Student: The target is the Thoeris anti-defense 2-like domain-containing protein.

Target sequence: MKFGLALKAMKEGKKVKLPEWEGYWIWDNEKESIFMHCKDGKVLDIRETQDVYFTFSNVAREDWEVLE

Starting minibinder sequence: SNNLTPEQREKKKLKKMVRIAAAAVVSAVDGVPEDIIKEAKADFDKLVEAIPGLTKEQVLDKVEAILKKLARKGGANWSDLRFILRLFRAQLFQ

Modelled complex:
């Protein structure tokens, strides 16, 4: 699915990922942001990323999946 | 050949950021008519071509204007587009 549908799913409380990821992204309603759960166990607020180019290249993908 | 000044390198990087932001915006909208998407892509292309003469603040203002038009004419969710705009702004001013 395109990111627009993935973002809608996240705002409904679902986890989303790209096919090759072991991690996932989730939405936090109180902070109004995406939290990136990395495969190494780190949790990063997408607003604090220093590589926005890499982040936007992921957002531009059209093969997002909802976990479960 | 690779004799870019620091200013020219910054403008090249800014063009790349606007191009990837455009692709991100297109993926992030849902239910927007294809002709409105095509118009937004053209607006981003014109912005990229204008970048050598623009400040970072002017680029941000133009990106915001494109996103607001996409919401108004295309019915895209402004809250979602505003979130993408905040991420783009953070990169511009780090």
């Amino acid at each position: 699915m395109k990111f627009g549908l993935a973002l809608k799913a996240m705002k409904e409380g679902k986890k989303v990922k790209l096919p090759e990821w072991e991690g996932y992204w989730i939405w936090d309603n109180e902070k109004e942001s995406i939290f990136m759960h990395c495969k190494d166990g780190k949790v990063l607020d997408i607003r604090e990323t220093q590589d926005v180019y890499f982040t936007f290249s992921n957002v531009a993908r059209e093969d997002w999946e909802v976990l479960e | 050949s690779n004799n870019l000044t620091p200013e020219q390198r910054e403008k090249k990087k800014l063009k790349k950021m606007v191009r990837i932001a455009a692709a991100a915006v297109v993926s992030a909208v849902d239910g927007v008519p294809e002709d409105i998407i095509k118009e937004a892509k053209a607006d981003f292309d014109k912005l990229v071509e204008a970048i050598p003469g623009l400040t970072k603040e002017q680029v941000l203002d133009k990106v915001e204007a494109i996103l607001k038009k996409l919401a108004r004419k295309g019915g895209a969710n402004w809250s979602d587009l505003r979130f993408i705009l905040r991420l783009f702004r953070a990169q511009l001013f780090q």

Tutor: Every structure and outcome here is computed rather than measured.

Student: The first round applies p.Val26Tyr + p.Ser27Glu + p.Gln91Met to the binder. Val26 makes a backbone hydrogen bond to target Lys2, Ser27 bonds to the target backbone at Phe3, Gly4, Val59 and Arg61, and Gln91 does so at Val52. What happens?

Tutor: Predicted binding is greatly reduced, so the start remains the working design. Glu27 keeps only the Gly4 hydrogen bond and sits near the like charge of target Glu62. Tyr26 merely grazes Lys2, while Met91 touches target Val52 and Phe56 without a hydrogen bond. Lost bonds and repulsion probably both matter, but the replacements cannot be judged separately.

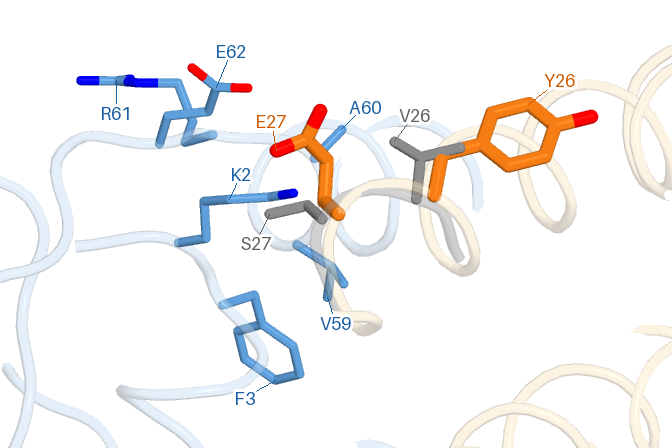
Binder p.Ser27Glu and p.Val26Tyr, with old side chains gray, new ones orange, and target Lys2, Phe3, Val59, Ala60, Arg61 and Glu62 blue. Dashes in these pictures mark polar contacts in a single prediction; only those that persist from model to model count as bonds in the text.

Student: In binder helix 4, Ile84 and Phe88 both rest against target Phe56. What about p.Ile84Val + p.Phe88Gln?

Tutor: The modelled interface deteriorates severely, and no reliable bound arrangement emerges. Valine is shorter and glutamine is polar, so together they may strip away too much of the hydrophobic cover on Phe56.

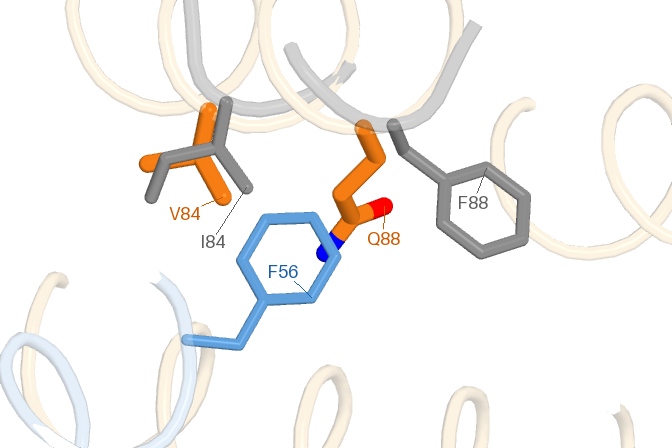
Binder p.Ile84Val + p.Phe88Gln beside target Phe56.

Student: Ala28, in binder helix 1, only brushes target Phe3 and Gly4. How does p.Ala28Tyr fare?

Tutor: Computed binding goes down sharply. The binder cannot be placed with confidence, so there are no new contacts to interpret. A rigid aromatic ring may be too bulky next to the hydrogen bonds of binder Ser27.

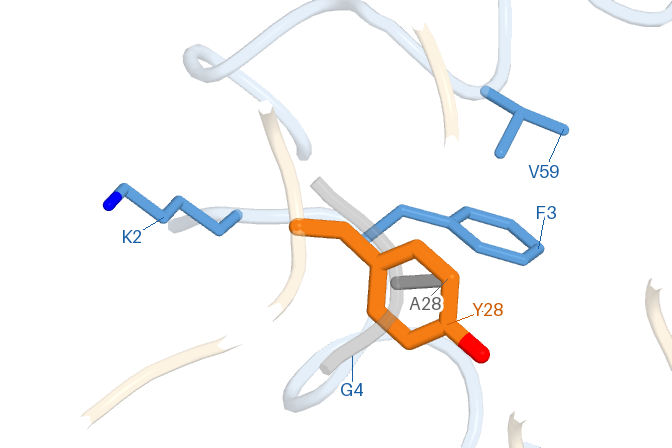
Binder p.Ala28Tyr with target Lys2, Phe3, Gly4 and Val59.

Student: And p.Ala28Arg, at that same light contact with target Phe3 and Gly4?

Tutor: This too is predicted to impair binding greatly, again leaving the complex uncertain. Arginine is flexible, but its long, charged side chain plausibly fits poorly beside the nonpolar Phe3. Burying a charge without a partner is costly.

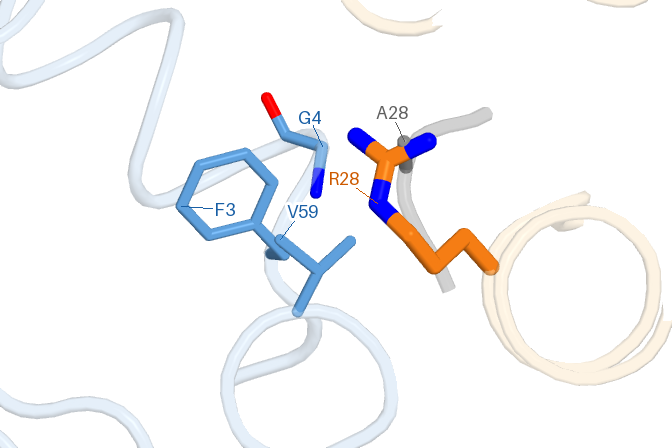
Binder p.Ala28Arg with target Phe3, Gly4 and Val59.

Student: Asp30, in a binder loop, lies against target Leu5. What does p.Asp30Tyr do?

Tutor: Predicted binding is improved, and Tyr30 enters the working design. It keeps the Leu5 contact and also reaches target Gly4 and Lys8. A broad ring probably covers this stretch of target helix better than a small carboxylate, which prefers water.

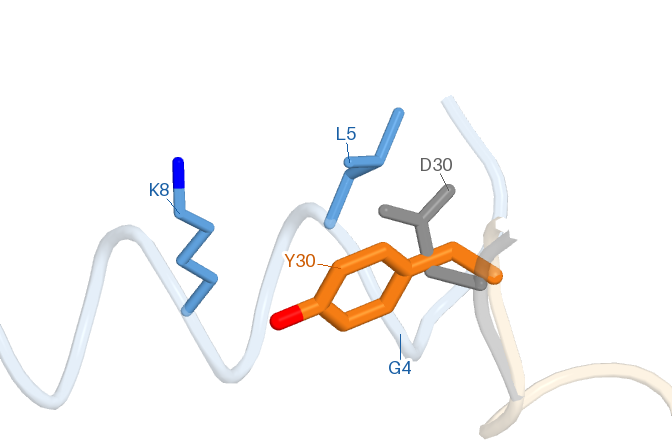
Binder p.Asp30Tyr with target Gly4, Leu5 and Lys8.

Student: Next is p.Lys16Ala + p.Tyr30Ile + p.Leu87Ser. Lys16 touches target Tyr53, Tyr30 covers the patch just described, and Leu87 meets target Ile46, Arg47 and Phe56.

Tutor: Computed binding goes far down. Ala16 still touches Tyr53, but Ile30 misses Lys8 and Ser87 retains only Phe56. A new salt bridge from binder Arg82 to target Glu32 apparently cannot compensate. The small, polar serine is a plausible cause, though this round does not isolate it.

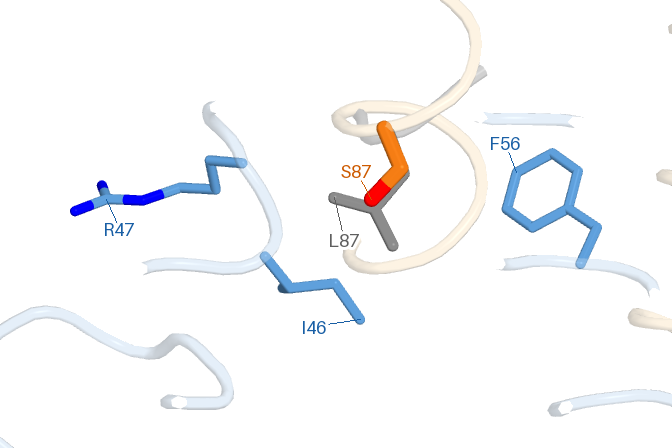
Binder p.Leu87Ser with target Ile46, Arg47 and Phe56.

Student: What if p.Leu87Ala alone changes the leucine spanning those target residues?

Tutor: Predicted binding is again greatly reduced. Ala87 reaches Phe56 but neither Ile46 nor Arg47, and binder Phe83 loses touch with target Ser33. Since alanine is also nonpolar, this suggests that leucine's size matters: it bridges parts of the target that a methyl group cannot.

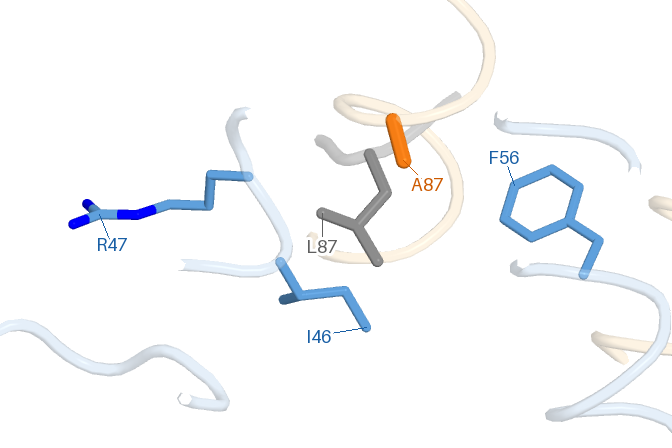
Binder p.Leu87Ala with target Ile46, Arg47 and Phe56.

Student: Back in binder helix 1, Lys16 leans on target Tyr53. How about p.Lys16Arg?

Tutor: Predicted binding is essentially unchanged, so lysine stays. Arg16 also lies against Tyr53. Both side chains are long and positive, and the guanidinium group seems to add nothing useful.

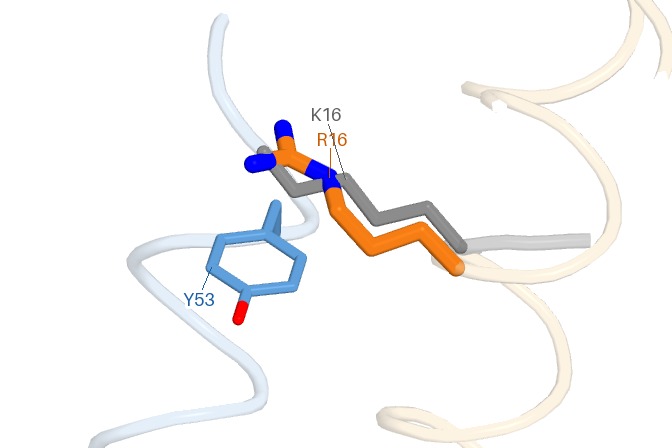
Binder p.Lys16Arg beside target Tyr53.

Student: What about p.Ser27Glu by itself? The serine touches target Ala60, besides bonding to the target backbone.

Tutor: It is predicted to impair binding. Glu27 preserves the backbone-to-backbone bonds with target Phe3 and Gly4 and the Ala60 contact, but loses serine's side-chain bonds to Phe3, Val59 and Arg61. It also approaches target Glu62, and binder Val26 loses its bond to target Lys2. The site likely suits a small hydroxyl, which can donate a hydrogen bond, better than a longer, negative side chain.

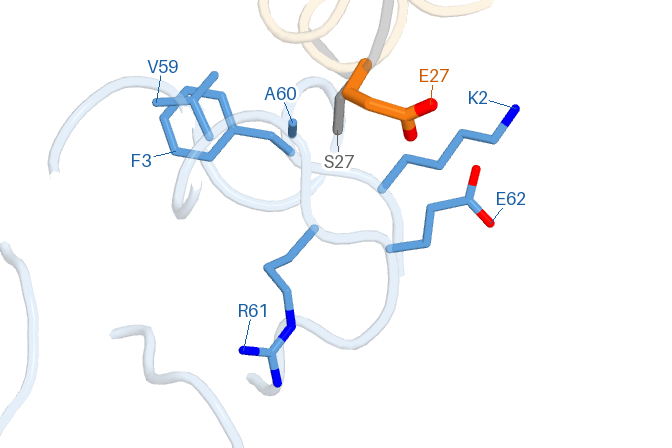
Binder p.Ser27Glu with target Lys2, Phe3, Val59, Ala60, Arg61 and Glu62.

Student: Now comes p.Ala21Val + p.Ala28Leu. Ala21 touches target Phe56, and Ala28 still skims target Phe3 and Gly4.

Tutor: The modelled interface improves, and both replacements join the working design. Val21 stays on Phe56, while Leu28 settles against Phe3. Extra nonpolar surface may fill the interface better, though neither can take the credit alone. At least alongside Val21, position 28 can accommodate more than alanine.

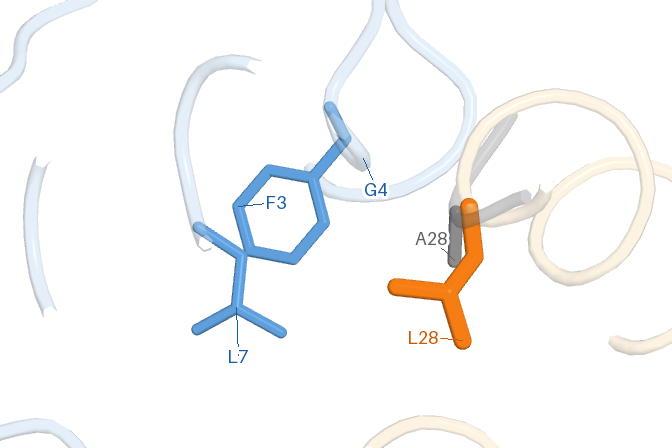
Binder p.Ala28Leu with target Phe3, Gly4 and Leu7.

Student: Met17, in binder helix 1, contacts target Val52. What follows from p.Met17Asp?

Tutor: Computed binding goes up, and Asp17 is carried forward. It still contacts Val52. Elsewhere, binder Ser79 gains a hydrogen bond to target Lys11, binder Phe88 reaches Val52, and binder Gln91 moves its hydrogen bond from the backbone of Val52 to that of target Ile46. Aspartate is no obvious partner for valine, so the local contact does not explain the gain, which may be indirect.

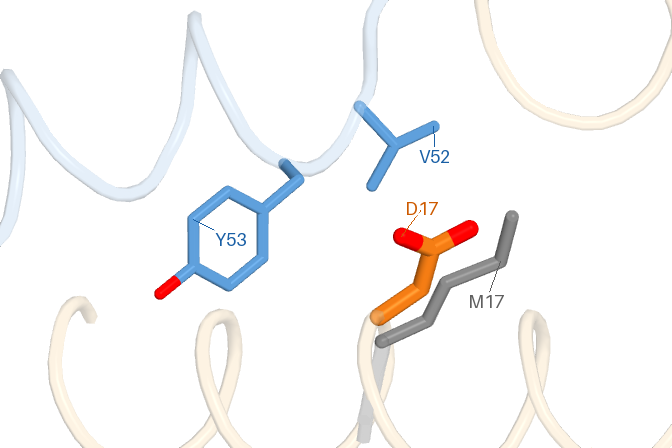
Binder p.Met17Asp with target Val52 and Tyr53.

Student: With that aspartate against target Val52, what does p.Asp17Ser give?

Tutor: Predicted binding is reduced, so aspartate stays. Ser17 hardly reaches Val52, suggesting that it is too short to maintain the contact.

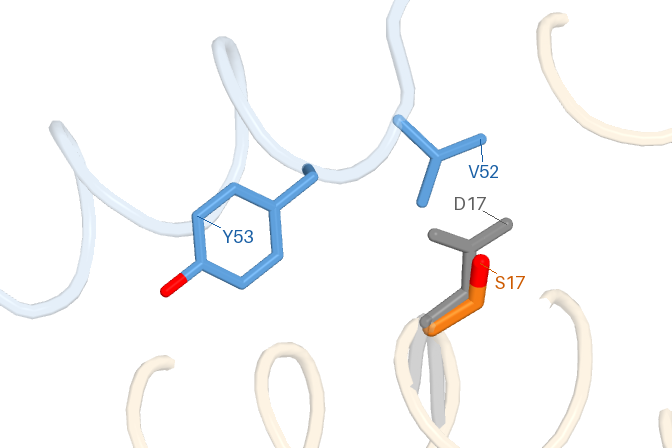
Binder p.Asp17Ser with target Val52 and Tyr53.

Student: Consider p.Lys16Glu + p.Val21Phe, where Lys16 rests on target Tyr53 and Val21 on target Phe56.

Tutor: Computed binding holds about level, and the working design is kept. Glu16 has no consistent target contact, whereas Phe21 remains on Phe56. Hydrogen bonds from binder Ser79 and Gln94 disappear, but so does a close approach of like charges between binder Arg86 and target Arg47. Both replacements may be tolerated, or their effects may cancel.

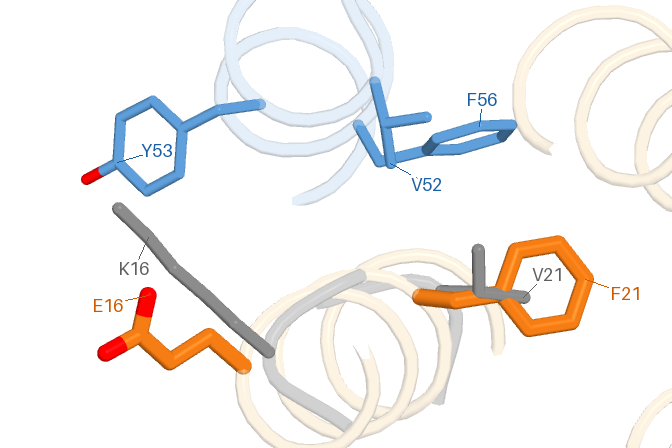
Binder p.Lys16Glu + p.Val21Phe with target Val52, Tyr53 and Phe56.

Student: And p.Lys16Met + p.Ala24Gln + p.Leu87Lys? Lys16 contacts target Tyr53, Ala24 sits against target Phe56, Val59 and Ala60, and Leu87 spans target Ile46, Arg47 and Phe56.

Tutor: The modelled interface deteriorates drastically, with no dependable placement of the binder. Glutamine may crowd the space that alanine occupies, and Lys87 would bring a positive charge into a hydrophobic patch beside Arg47. Both ideas are inferences from the working design's structure.

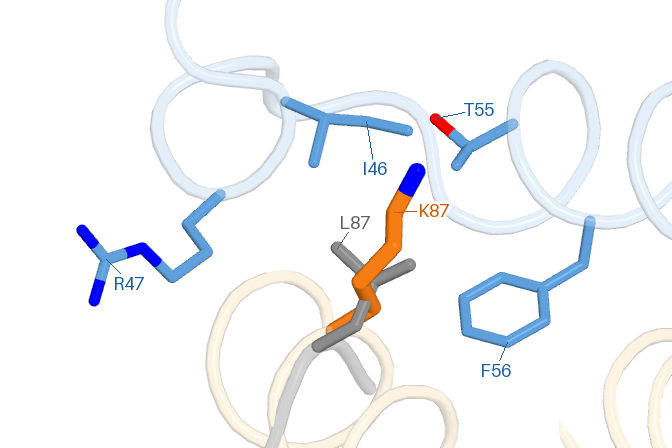
Binder p.Leu87Lys, overlaid on the working design's pose, with target Ile46, Arg47, Thr55 and Phe56.

Student: What of p.Leu28Ala + p.Tyr30Leu + p.Ile84Leu? At this point Leu28 touches target Phe3, Tyr30 touches target Gly4 and Leu5, and Ile84 touches target Phe56.

Tutor: The combination is predicted to improve binding and becomes the working design. Ala28 returns to grazing Phe3 and Gly4, Leu30 keeps Gly4 and Leu5, and Leu84 keeps Phe56. Binder Arg86 also no longer brings its charge near target Arg47. Leucine's different branching might fit Phe56 better, but the contacts do not reveal which replacement helps.

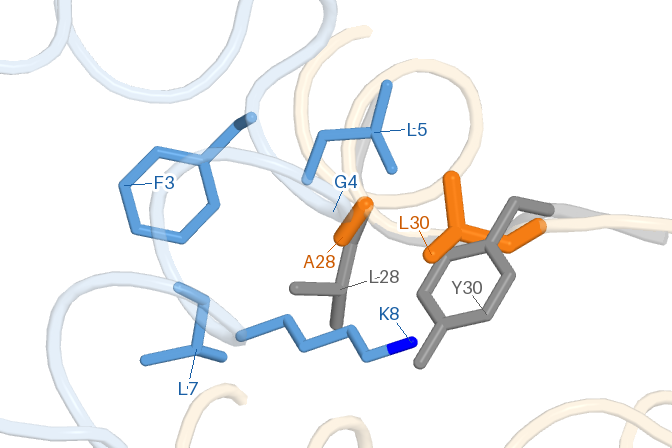
Binder p.Tyr30Leu and p.Leu28Ala with target Phe3, Gly4, Leu5, Leu7 and Lys8.

Student: Binder Asp17 still lies against target Val52. How does p.Asp17His compare?

Tutor: Predicted binding is about the same, so Asp17 remains. His17 keeps the Val52 contact, while binder Gln91 loses a hydrogen bond to the backbone of target Thr49. Negative charge therefore seems unnecessary at position 17, where a polar side chain with enough reach may suffice.

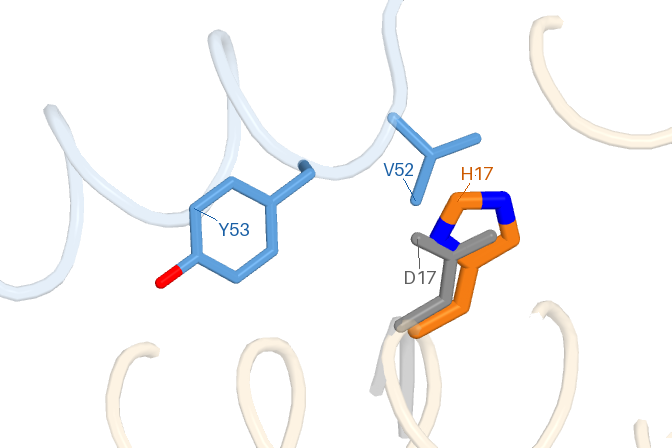
Binder p.Asp17His with target Val52 and Tyr53.

Student: Which design comes out best overall?

Tutor: The one carrying p.Met17Asp + p.Ala21Val + p.Asp30Leu + p.Ile84Leu, whose predicted binding is greatly improved over the start, with a confidently modelled interface.

Final sequence: SNNLTPEQREKKKLKKDVRIVAAAVVSAVLGVPEDIIKEAKADFDKLVEAIPGLTKEQVLDKVEAILKKLARKGGANWSDLRFLLRLFRAQLFQ

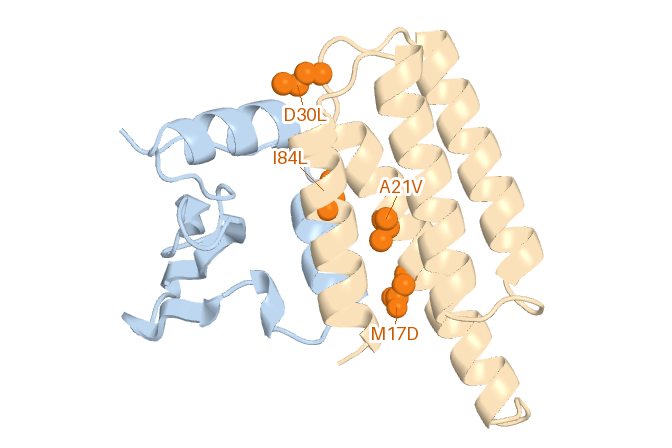
The whole final complex, with the target pale blue, the binder pale orange, and side chains that differ from the start as orange spheres.

Student: So what does this target want from a binder?

Tutor: The predictions favor hydrophobic cover around target Phe56, supplied by binder Ile20, Val21 and Ala24 in helix 1 and Leu84, Leu87 and Phe88 in helix 4. The evidence is clearest for Leu87, which is long enough to reach target Ile46 and Arg47 too. They also favor serine at binder position 27 for bonding to the target backbone, and tyrosine or leucine at 30 over target Gly4 and Leu5. Aspartate or histidine suits position 17, alanine or leucine fits 28, and lysine or arginine serves at 16. Salt bridges from binder Asp80 and Arg86 to target Lys11 and Glu32, respectively, appear in the final model, though no round changes those residues.

The predictions argue against shrinking binder Leu87, glutamate at 27, serine at 17, and tyrosine or arginine at 28. Less certainly, because the evidence comes from combined replacements, they also disfavor polar or charged side chains facing target Phe56.